The target was an mRNA interferase.

Target sequence: MVATGRGSMGKTISVVERGEVYLVRFDPVEGSEVGKTRPALIIQNDIANRTSPVTIVAAISSQFNPSHLYPTEVLIKAGEAGLTIDSVALFNQIRTLDKARLLSLLGKIEPQTMLEVERAIKISLGLLRRPAK

Starting minibinder: DSSDSEAVRKIREIGEKYLEKLRAAKEKAENGEMTEEDFEEAKRAIVKGVFILQDIFESAPEEEREAAMEVLDEREDRLATIFLDIQRIFNSQ

Predicted structure:
Amino acid sequence: MVATGRGSMGKTISVVERGEVYLVRFDPVEGSEVGKTRPALIIQNDIANRTSPVTIVAAISSQFNPSHLYPTEVLIKAGEAGLTIDSVALFNQIRTLDKARLLSLLGKIEPQTMLEVERAIKISLGLLRRPAK
Amino acid sequence: DSSDSEAVRKIREIGEKYLEKLRAAKEKAENGEMTEEDFEEAKRAIVKGVFILQDIFESAPEEEREAAMEVLDEREDRLATIFLDIQRIFNSQ
């Protein structure tokens, strides 16, 4: 006998890796945050990715100004990470989410792109080390 | 009618186009005819579809945005539901 009304279980996504890009269903949120279904980049460390029912992501959008990327935006070129059009990871839209929200693995960013991601995370979270005085 | 802005109309029209693409993919999966390439194409289709719909929404005038968001939400939910069905069927083959 199989459960009714739930997605029947072959496999659910339970282990993710930092740098992977997934199609994700975000919950509706208050305010004007990007909602709903879109690609997202896994940025949580891999120890937590293996052991927690939640992960941490940055939303990915195809709408951006290619001449004026904000410091909190990282370009992911068409062909990278399973994306067919130039897109940006948005580090002003970092969220935790239940792994059940991950719909499908699209691909993984290149190591060089991860370096840019790490810088953008530091900028967004105020973690850049600048001895001001 | 009087609530049907250009943004709402475009989101419905493009959303239906992508829903039709995913319905055709779902039929292929249900018939046991879906290849790995077909499934990857379905993944690309939903990603492209949601990006196009979101671009229409982001480009909409502010006065159209509340109604456009409702339609965007509905269309994305339907796209995701069909895609999840495709994935479930394909993974069970």
């Amino acid at each position: 006998m199989v459960a009714t009304g739930r997605g029947s279980m072959g496999k659910t996504i339970s282990v993710v890796e930092r740098g992977e890009v997934y199609l994700v269903r975000f919950d509706p949120v208050e305010g004007s945050e990007v909602g709903k279904t879109r690609p997202a980049l896994i940025i949580q460390n891999d120890i937590a990715n293996r052991t927690s029912p939640v992960t941490i992501v940055a939303a990915i959008s195809s709408q951006f100004n290619p001449s004026h990327l904000y410091p909190t935006e990282v370009l992911i070129k068409a062909g990278e990470a399973g994306l067919t059009i130039d897109s940006v990871a948005l580090f002003n839209q970092i969220r935790t989410l239940d792994k059940a929200r991950l719909l499908s693995l699209l691909g993984k960013i290149e190591p060089q792109t991860m370096l840019e991601v790490e810088r953008a995370i530091k900028i967004s979270l105020g973690l850049l080390r600048r001895p001001a005085k | 009618d009087s609530s049907d802005s250009e943004a709402v109309r475009k989101i419905r029209e493009i959303g239906e186009k992508y829903l039709e693409k995913l319905r055709a993919a779902k039929e292929k999966a249900e018939n046991g005819e879906m290849t790995e390439e077909d499934f990857e194409e379905a993944k690309r289709a939903i990603v492209k579809g949601v990006f196009i719909l979101q671009d229409i929404f982001e480009s909409a005038p502010e006065e159209e945005r509340e109604a456009a968001m409702e339609v965007l939400d509905e269309r994305e939910d339907r796209l995701a539901t069909i895609f999840l069905d495709i994935q479930r069927i394909f993974n069970s083959q």

All structures and binding effects here were computed from models of the complex, and none was measured.

Round 1 tried E76F + F83Y on the binder's third helix. Glu76 had hydrogen-bonded to the backbone of target Thr37, and Phe83 had rested against target Leu23 and Ser104. The pair scored far below the starting design, which remained the reference. No reliable binding pose emerged. Phenylalanine cannot make the old side-chain hydrogen bond, and tyrosine may bring a hydroxyl into a greasy spot, so either could have been responsible.

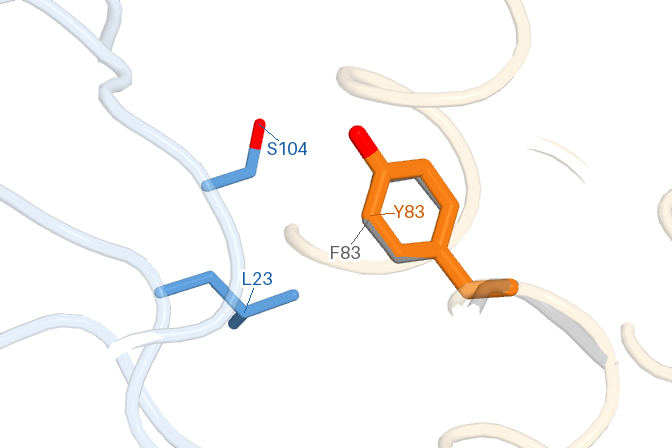
F83Y near target Leu23 and Ser104, with the variant laid onto the earlier pose (old side chain gray, new one orange, target residues blue). These views use one predicted model apiece and draw its polar contacts as dashes; only those that persist from model to model count as bonds in the text.

Round 2 made Q54E + S59N on the second helix. Gln54 had hydrogen-bonded to target Arg38 and the Thr37 backbone, while Ser59 only grazed target Gln63. This was predicted to be harmful. The placement of the binder became uncertain. An acid beside an arginine looks attractive, but glutamate gives up glutamine's ability to donate hydrogen bonds, which may have mattered here.

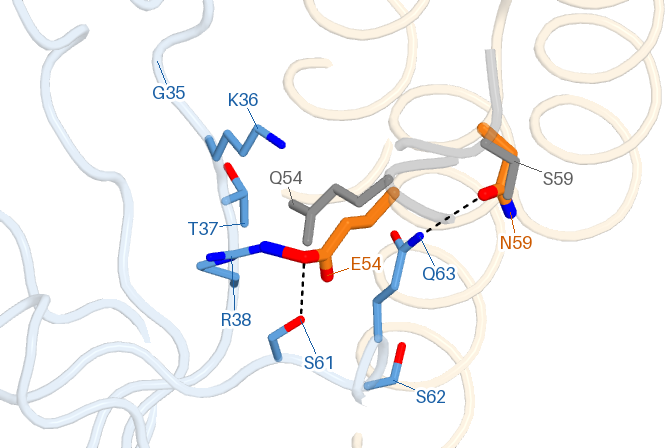
Q54E + S59N with target Thr37, Arg38, Gln63 and their neighbors.

In round 3 came D73N + N91Y. Asp73 had brushed target Lys36, and Asn91, near the binder's C-terminus, had no lasting contact. The variant scored above the reference and replaced it. Asn73 still only brushed Lys36, but Tyr91 lay against target Met9 and Gly10, and the binder's Gln54 and Glu76 gained contact with target Gly35. The ring plausibly extended the interface, though the two mutations were not tested apart.

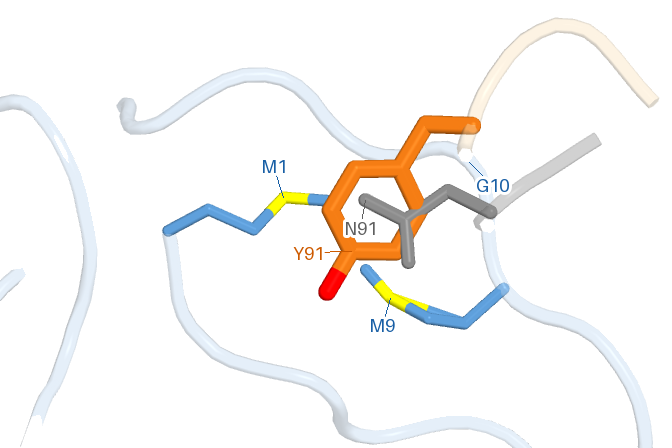
N91Y with target Met1, Met9 and Gly10.

Round 4 combined F83Y + Q87Y. Next to Phe83's patch on target Leu23 and Ser104, Gln87 had hydrogen-bonded to Ser104 and the Leu103 backbone. The prediction was strongly harmful. As in the earlier round with Tyr83, there was no trustworthy pose. That casts suspicion on the added hydroxyl, but replacing Gln87's amide with a bulky ring could also explain it.

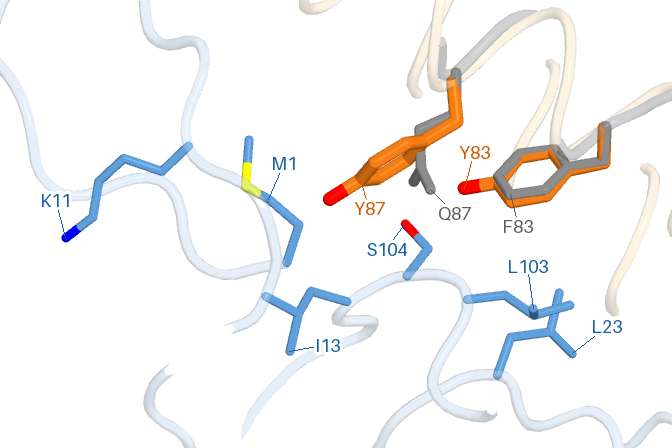
Q87Y + F83Y near target Leu23, Leu103 and Ser104, with the variant laid onto the earlier pose.

D55L + N73H followed in round 5. Asp55 had leaned on target Gln63 and hydrogen-bonded to it, and Asn73 sat at the edge of target Lys36. The result scored far below the reference. The complex was too uncertain to read contacts from. Leucine would forfeit the bond to Gln63, and histidine may be too large beside the target's loop.

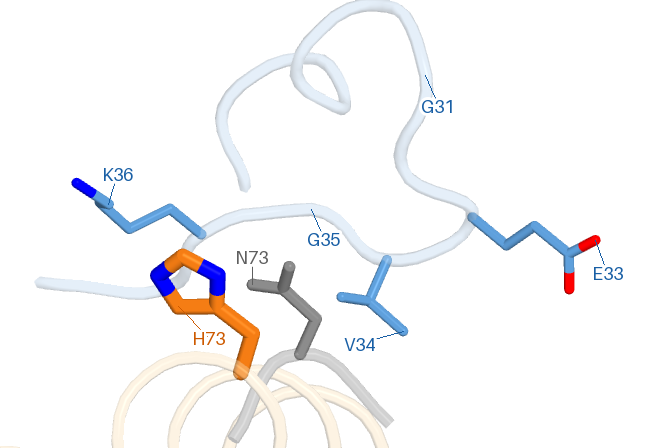
N73H beside target Val34, Gly35 and Lys36.

Round 6 tested S59N + E76D. Ser59 had no stable partner, while Glu76 lay against target Gly35 and Thr37 and hydrogen-bonded to the Lys36 and Thr37 backbone. This pair was predicted to be helpful and became the reference.

Asp76 kept those contacts and added a hydrogen bond to the Thr37 side chain, whereas Asn59 just reached target Gln63. The binder's Asn73 gained a bond to the target's Gly35 backbone and its Asp77 a salt bridge to target Arg25, although its Gln54 slipped off Gly35. The shorter acid probably let the third helix sit more snugly against the loop.

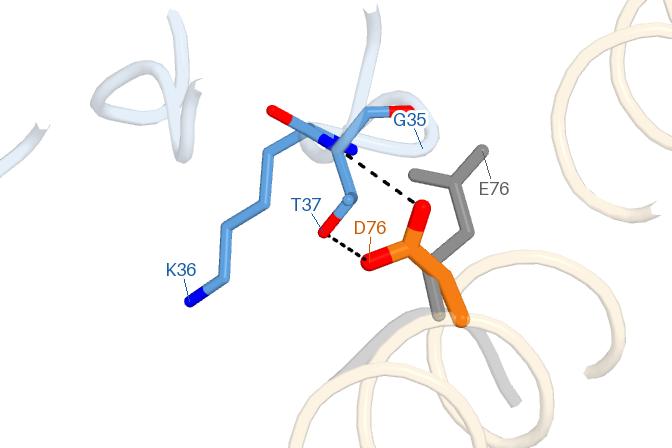
E76D with target Gly35, Lys36 and Thr37.

Round 7 introduced L72E + Q87I. Leu72 had covered target Val34, and Gln87 had its hydrogen bonds to target Leu103 and Ser104. The variant scored below the reference. Glu72 formed salt bridges with target Lys36 and Arg38, and Ile87 touched Leu103 without any hydrogen bond. However, both Glu72 and the binder's Met69 were off Val34, and its Asn73 and Asp76 lost target Gly35. The new charge pairs apparently did not repay the lost packing and bonds.

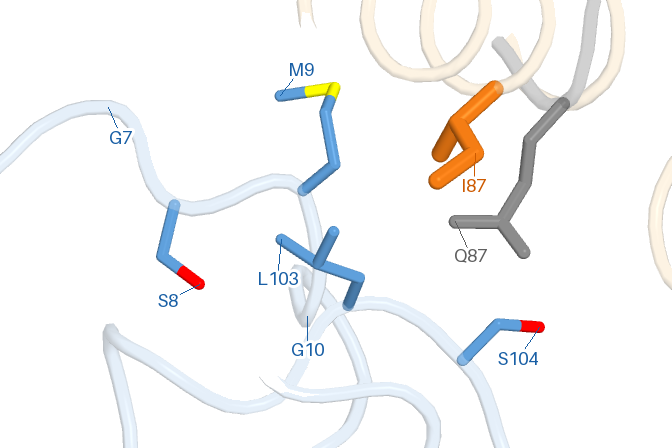
Q87I with target Leu103, Ser104 and Gly7 through Gly10.

For round 8 the mutations were I46V + F51Y. Ile46 had touched target Leu23, and Phe51 had nestled among target Pro39, Ile60, Ser61, Ser62 and Ile85. Together they were predicted to be harmful. Val46 still reached Leu23. Tyr51 hydrogen-bonded to target Ser87 but lost Ile60 and Ser61, suggesting that the hydroxyl shifted the ring out of its best fit. The smaller valine may also have contributed.

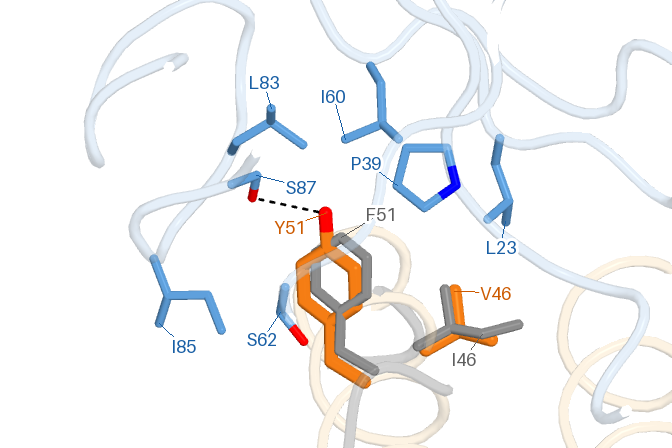
F51Y + I46V with target Leu23, Pro39, Ile60, Ser62, Ile85 and Ser87.

Round 9 paired F51H + T81D, changing the same pocket-filling phenylalanine and a threonine with no regular target contact. It scored far below the reference. No dependable pose was found. Histidine is smaller and more polar than phenylalanine and seems a poor match for target Pro39, Ile60 and Ile85, making it the likelier cause.

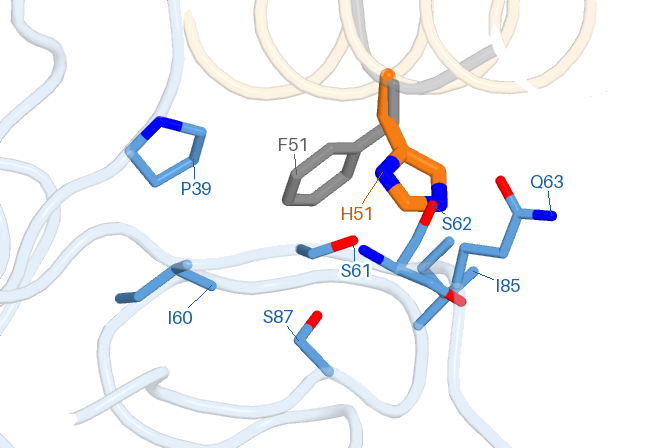
F51H near target Pro39, Ile60, Ser62 and Ile85, with the variant laid onto the earlier pose.

Round 10 made M69N + D77W. Met69 had rested on target Val34, and Asp77 had formed salt bridges with target Arg25 and Lys36. The predicted harm was large. Asn69 traded Val34 for a hydrogen bond to the backbone of target Ser32, and Trp77 lay on Arg25 with no charge to offer. The binder's Asn73 and Asp76 also lost target Gly35, so the grip on this loop seems to have loosened broadly.

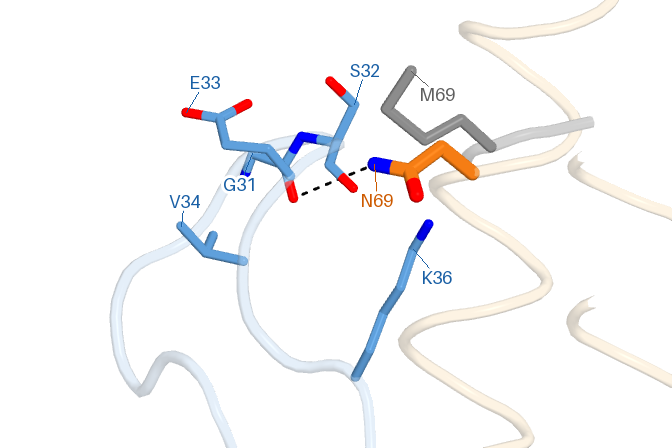
M69N with target Ser32, Glu33, Val34 and nearby residues.

Round 11 tried Q54G + Q87E. By then Gln54 only skimmed target Val34, Gly35 and Arg38, while Gln87 still bonded to target Leu103 and Ser104. The design scored far below the reference. Gly54 made no lasting contact, and Glu87 kept Ser104 but lost the Leu103 backbone, probably because a carboxylate cannot donate to a carbonyl. Binder contacts with target Gly35 and Lys36 fell away too. Glycine may additionally have weakened the second helix.

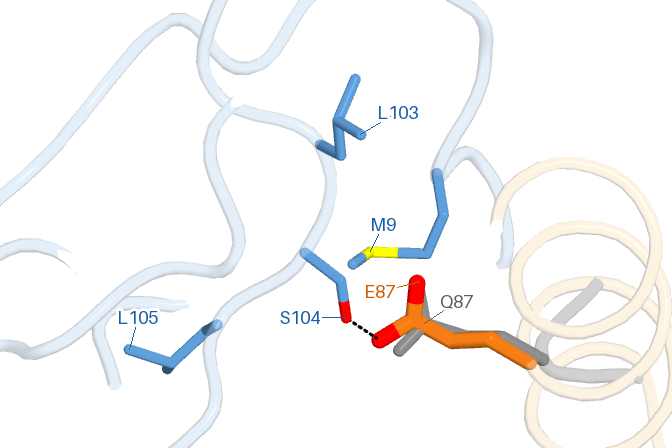
Q87E with target Leu103, Ser104 and Leu105, with the old binder laid onto the new pose.

In round 12, F51R + N73D replaced the ring in the target's Pro39 and Ile60 pocket and the asparagine bonded to its Gly35 backbone. This was predicted to be very harmful. The binder had no convincing position. Asp73 had been compatible with a pose in the starting design, so putting a charged arginine into a largely nonpolar pocket is the stronger suspect.

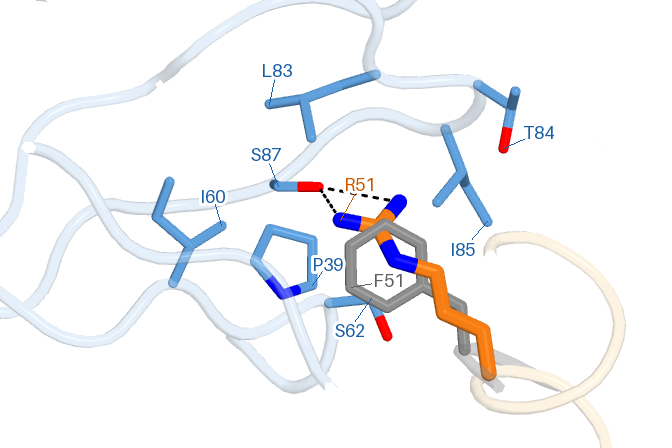
F51R with target Pro39, Ile60, Ser62, Ile85 and their neighbors.

Round 13 brought K48N + Q54R. Lys48 had no persistent target contact, and Gln54 had only its glancing ones with target Val34, Gly35 and Arg38. The pair scored above the reference and was carried forward.

Asn48 hydrogen-bonded to target Thr84. Arg54 bonded to the backbone of target Val34 and Gly35 and lay along Val34 and Arg38, while the binder's Tyr91 lost target Met9. Arginine's reach and hydrogen-bond donors apparently outweighed the like charge of Arg38. That would fit the poorer results with glutamate and glycine here, although Asn48 may share the credit.

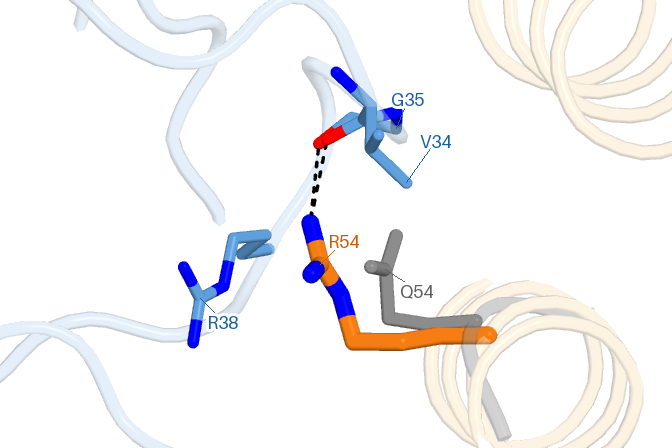
Q54R with target Val34, Gly35 and Arg38.

Round 14 tested R44G + Q87E. Arg44 had lain against target Thr84, and Gln87 had bonded to target Leu103 and Ser104. The variant scored below the reference. Gly44 hardly reached Thr84, and Glu87 again held Ser104 without the Leu103 backbone. The repeated loss supports a need for a donor at 87, though glycine was once more a confounding partner.

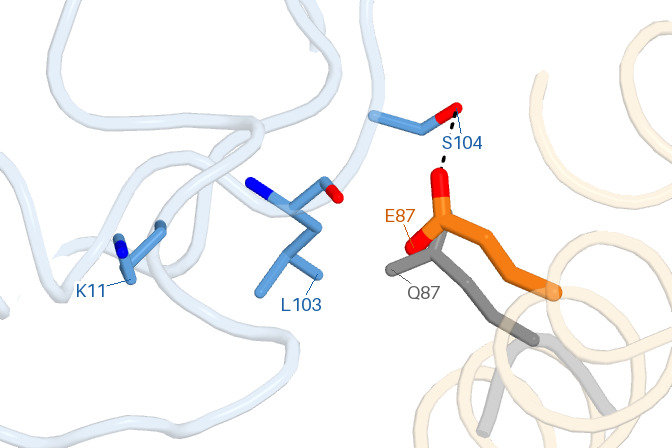
Q87E with target Lys11, Leu103 and Ser104.

E36D + D76E made up round 15. The binder's Glu36 had no steady partner, whereas Asp76 was closely engaged with target Gly35, Lys36 and Thr37. The predicted effect was severely harmful. Asp36 stayed out of contact, and Glu76 only grazed Lys36 and Thr37. The binder's Arg54 lost its bond to target Val34, and its Asn59 lost one to target Gln63. With round 6, this suggests that a single extra methylene at 76 spoils the fit to the loop.

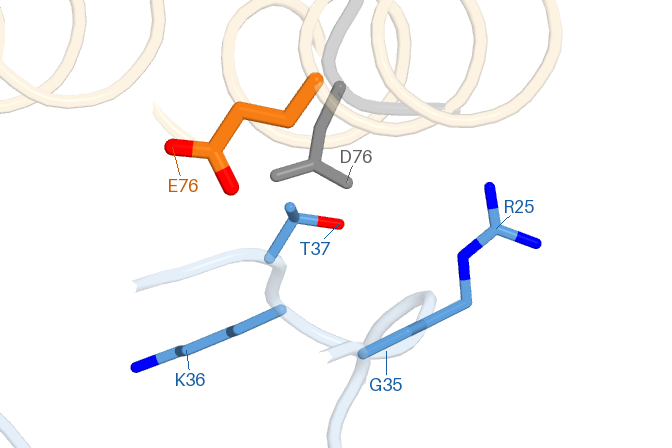
D76E with target Arg25, Gly35, Lys36 and Thr37.

Round 16 combined F57P + Q87H. Phe57 had packed against target Val34, and Gln87 had its usual bonds to target Leu103 and Ser104. It scored far below the reference. The model gave no credible pose. Proline probably disrupted the second helix as well as removing the ring, so little can be concluded about histidine.

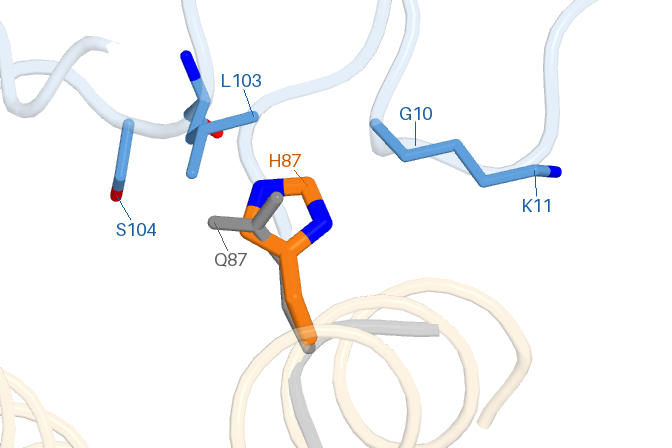
Q87H near target Leu103 and Ser104, with the variant laid onto the earlier pose.

Round 17 made K43N + M69Q. Lys43 had bonded to the backbone of target Leu105 and lain along Leu106, and Met69 had touched target Val34. The mutations were predicted to be very harmful. Asn43 bonded to target Ser104 instead, and Gln69 kept Val34 while adding a bond to the target's Glu33 backbone. The whole binder shifted, pulling its Arg44 and Asn48 off target Thr84. Asparagine may have been too short to preserve lysine's anchoring role.

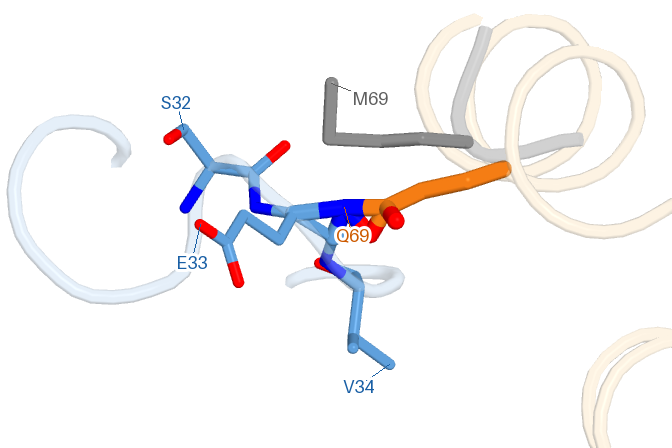
M69Q with target Ser32, Glu33 and Val34.

Round 18 tried F51Y + A80I. Phe51 had filled its usual pocket, and Ala80 had sat against target Arg25. This design scored far below the reference. Tyr51 again gained target Ser87 and lost Ile60, while Ile80 contacted target Thr37 and Leu103 in place of Arg25. The binder's Lys43 lost target Leu106, and its Asp76 lost target Gly35. The bulkier residue at 80 may have wedged the surfaces apart, compounding a poorer fit at 51.

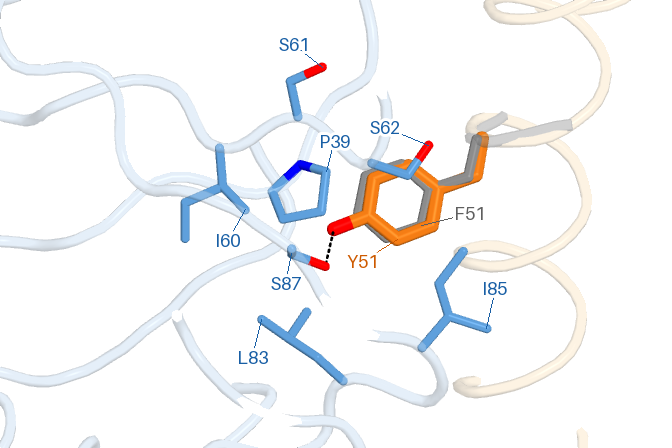
F51Y with target Pro39, Ile60, Ser61, Ser62, Ile85 and Ser87.

The best design overall came from round 13 and carried K48N + Q54R + S59N + D73N + E76D + N91Y. It scored far above the start, with a confidently predicted interface.

Final sequence: DSSDSEAVRKIREIGEKYLEKLRAAKEKAENGEMTEEDFEEAKRAIVNGVFILRDIFENAPEEEREAAMEVLNERDDRLATIFLDIQRIFYSQ

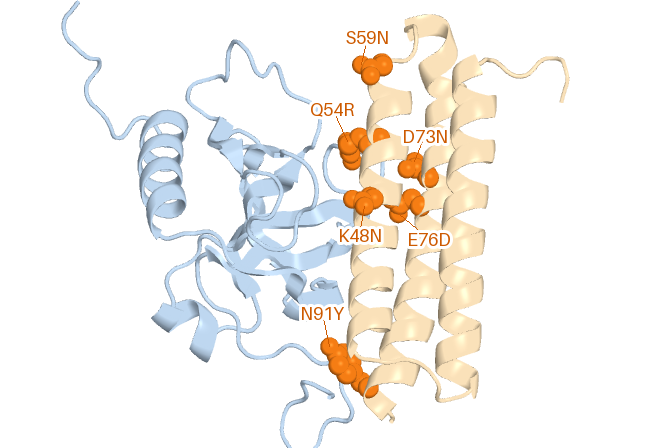
The whole final complex, with the target pale blue, the binder pale orange and side chains that differ from the start as orange spheres.

Since mutations always came in pairs, preferences at single positions are inferences. On the binder's second helix, the predictions favor phenylalanine at 51 for the target's Pro39, Ile60 and Ile85 pocket, a long donor such as arginine at 54 for its Val34 and Gly35 backbone, and lysine at 43 for its Leu105 and Leu106. Asparagines at binder positions 48 and 59 can add bonds to target Thr84 and Gln63.

On the third helix, they favor asparagine at 73 and a short acid at 76 against target Gly35 through Thr37, aspartate at 77 for target Arg25 and Lys36, and a small residue at 80. Phenylalanine at 83 and glutamine at 87 suit the target's Leu23, Leu103 and Ser104, and tyrosine at 91 extends the edge. Target Val34 appears to want nonpolar cover from binder positions 57, 69 and 72.

The predictions argue against polar replacements for Phe51 or Phe83, glycine or proline in the binding helices, and giving up existing packing or backbone hydrogen bonds for a new salt bridge.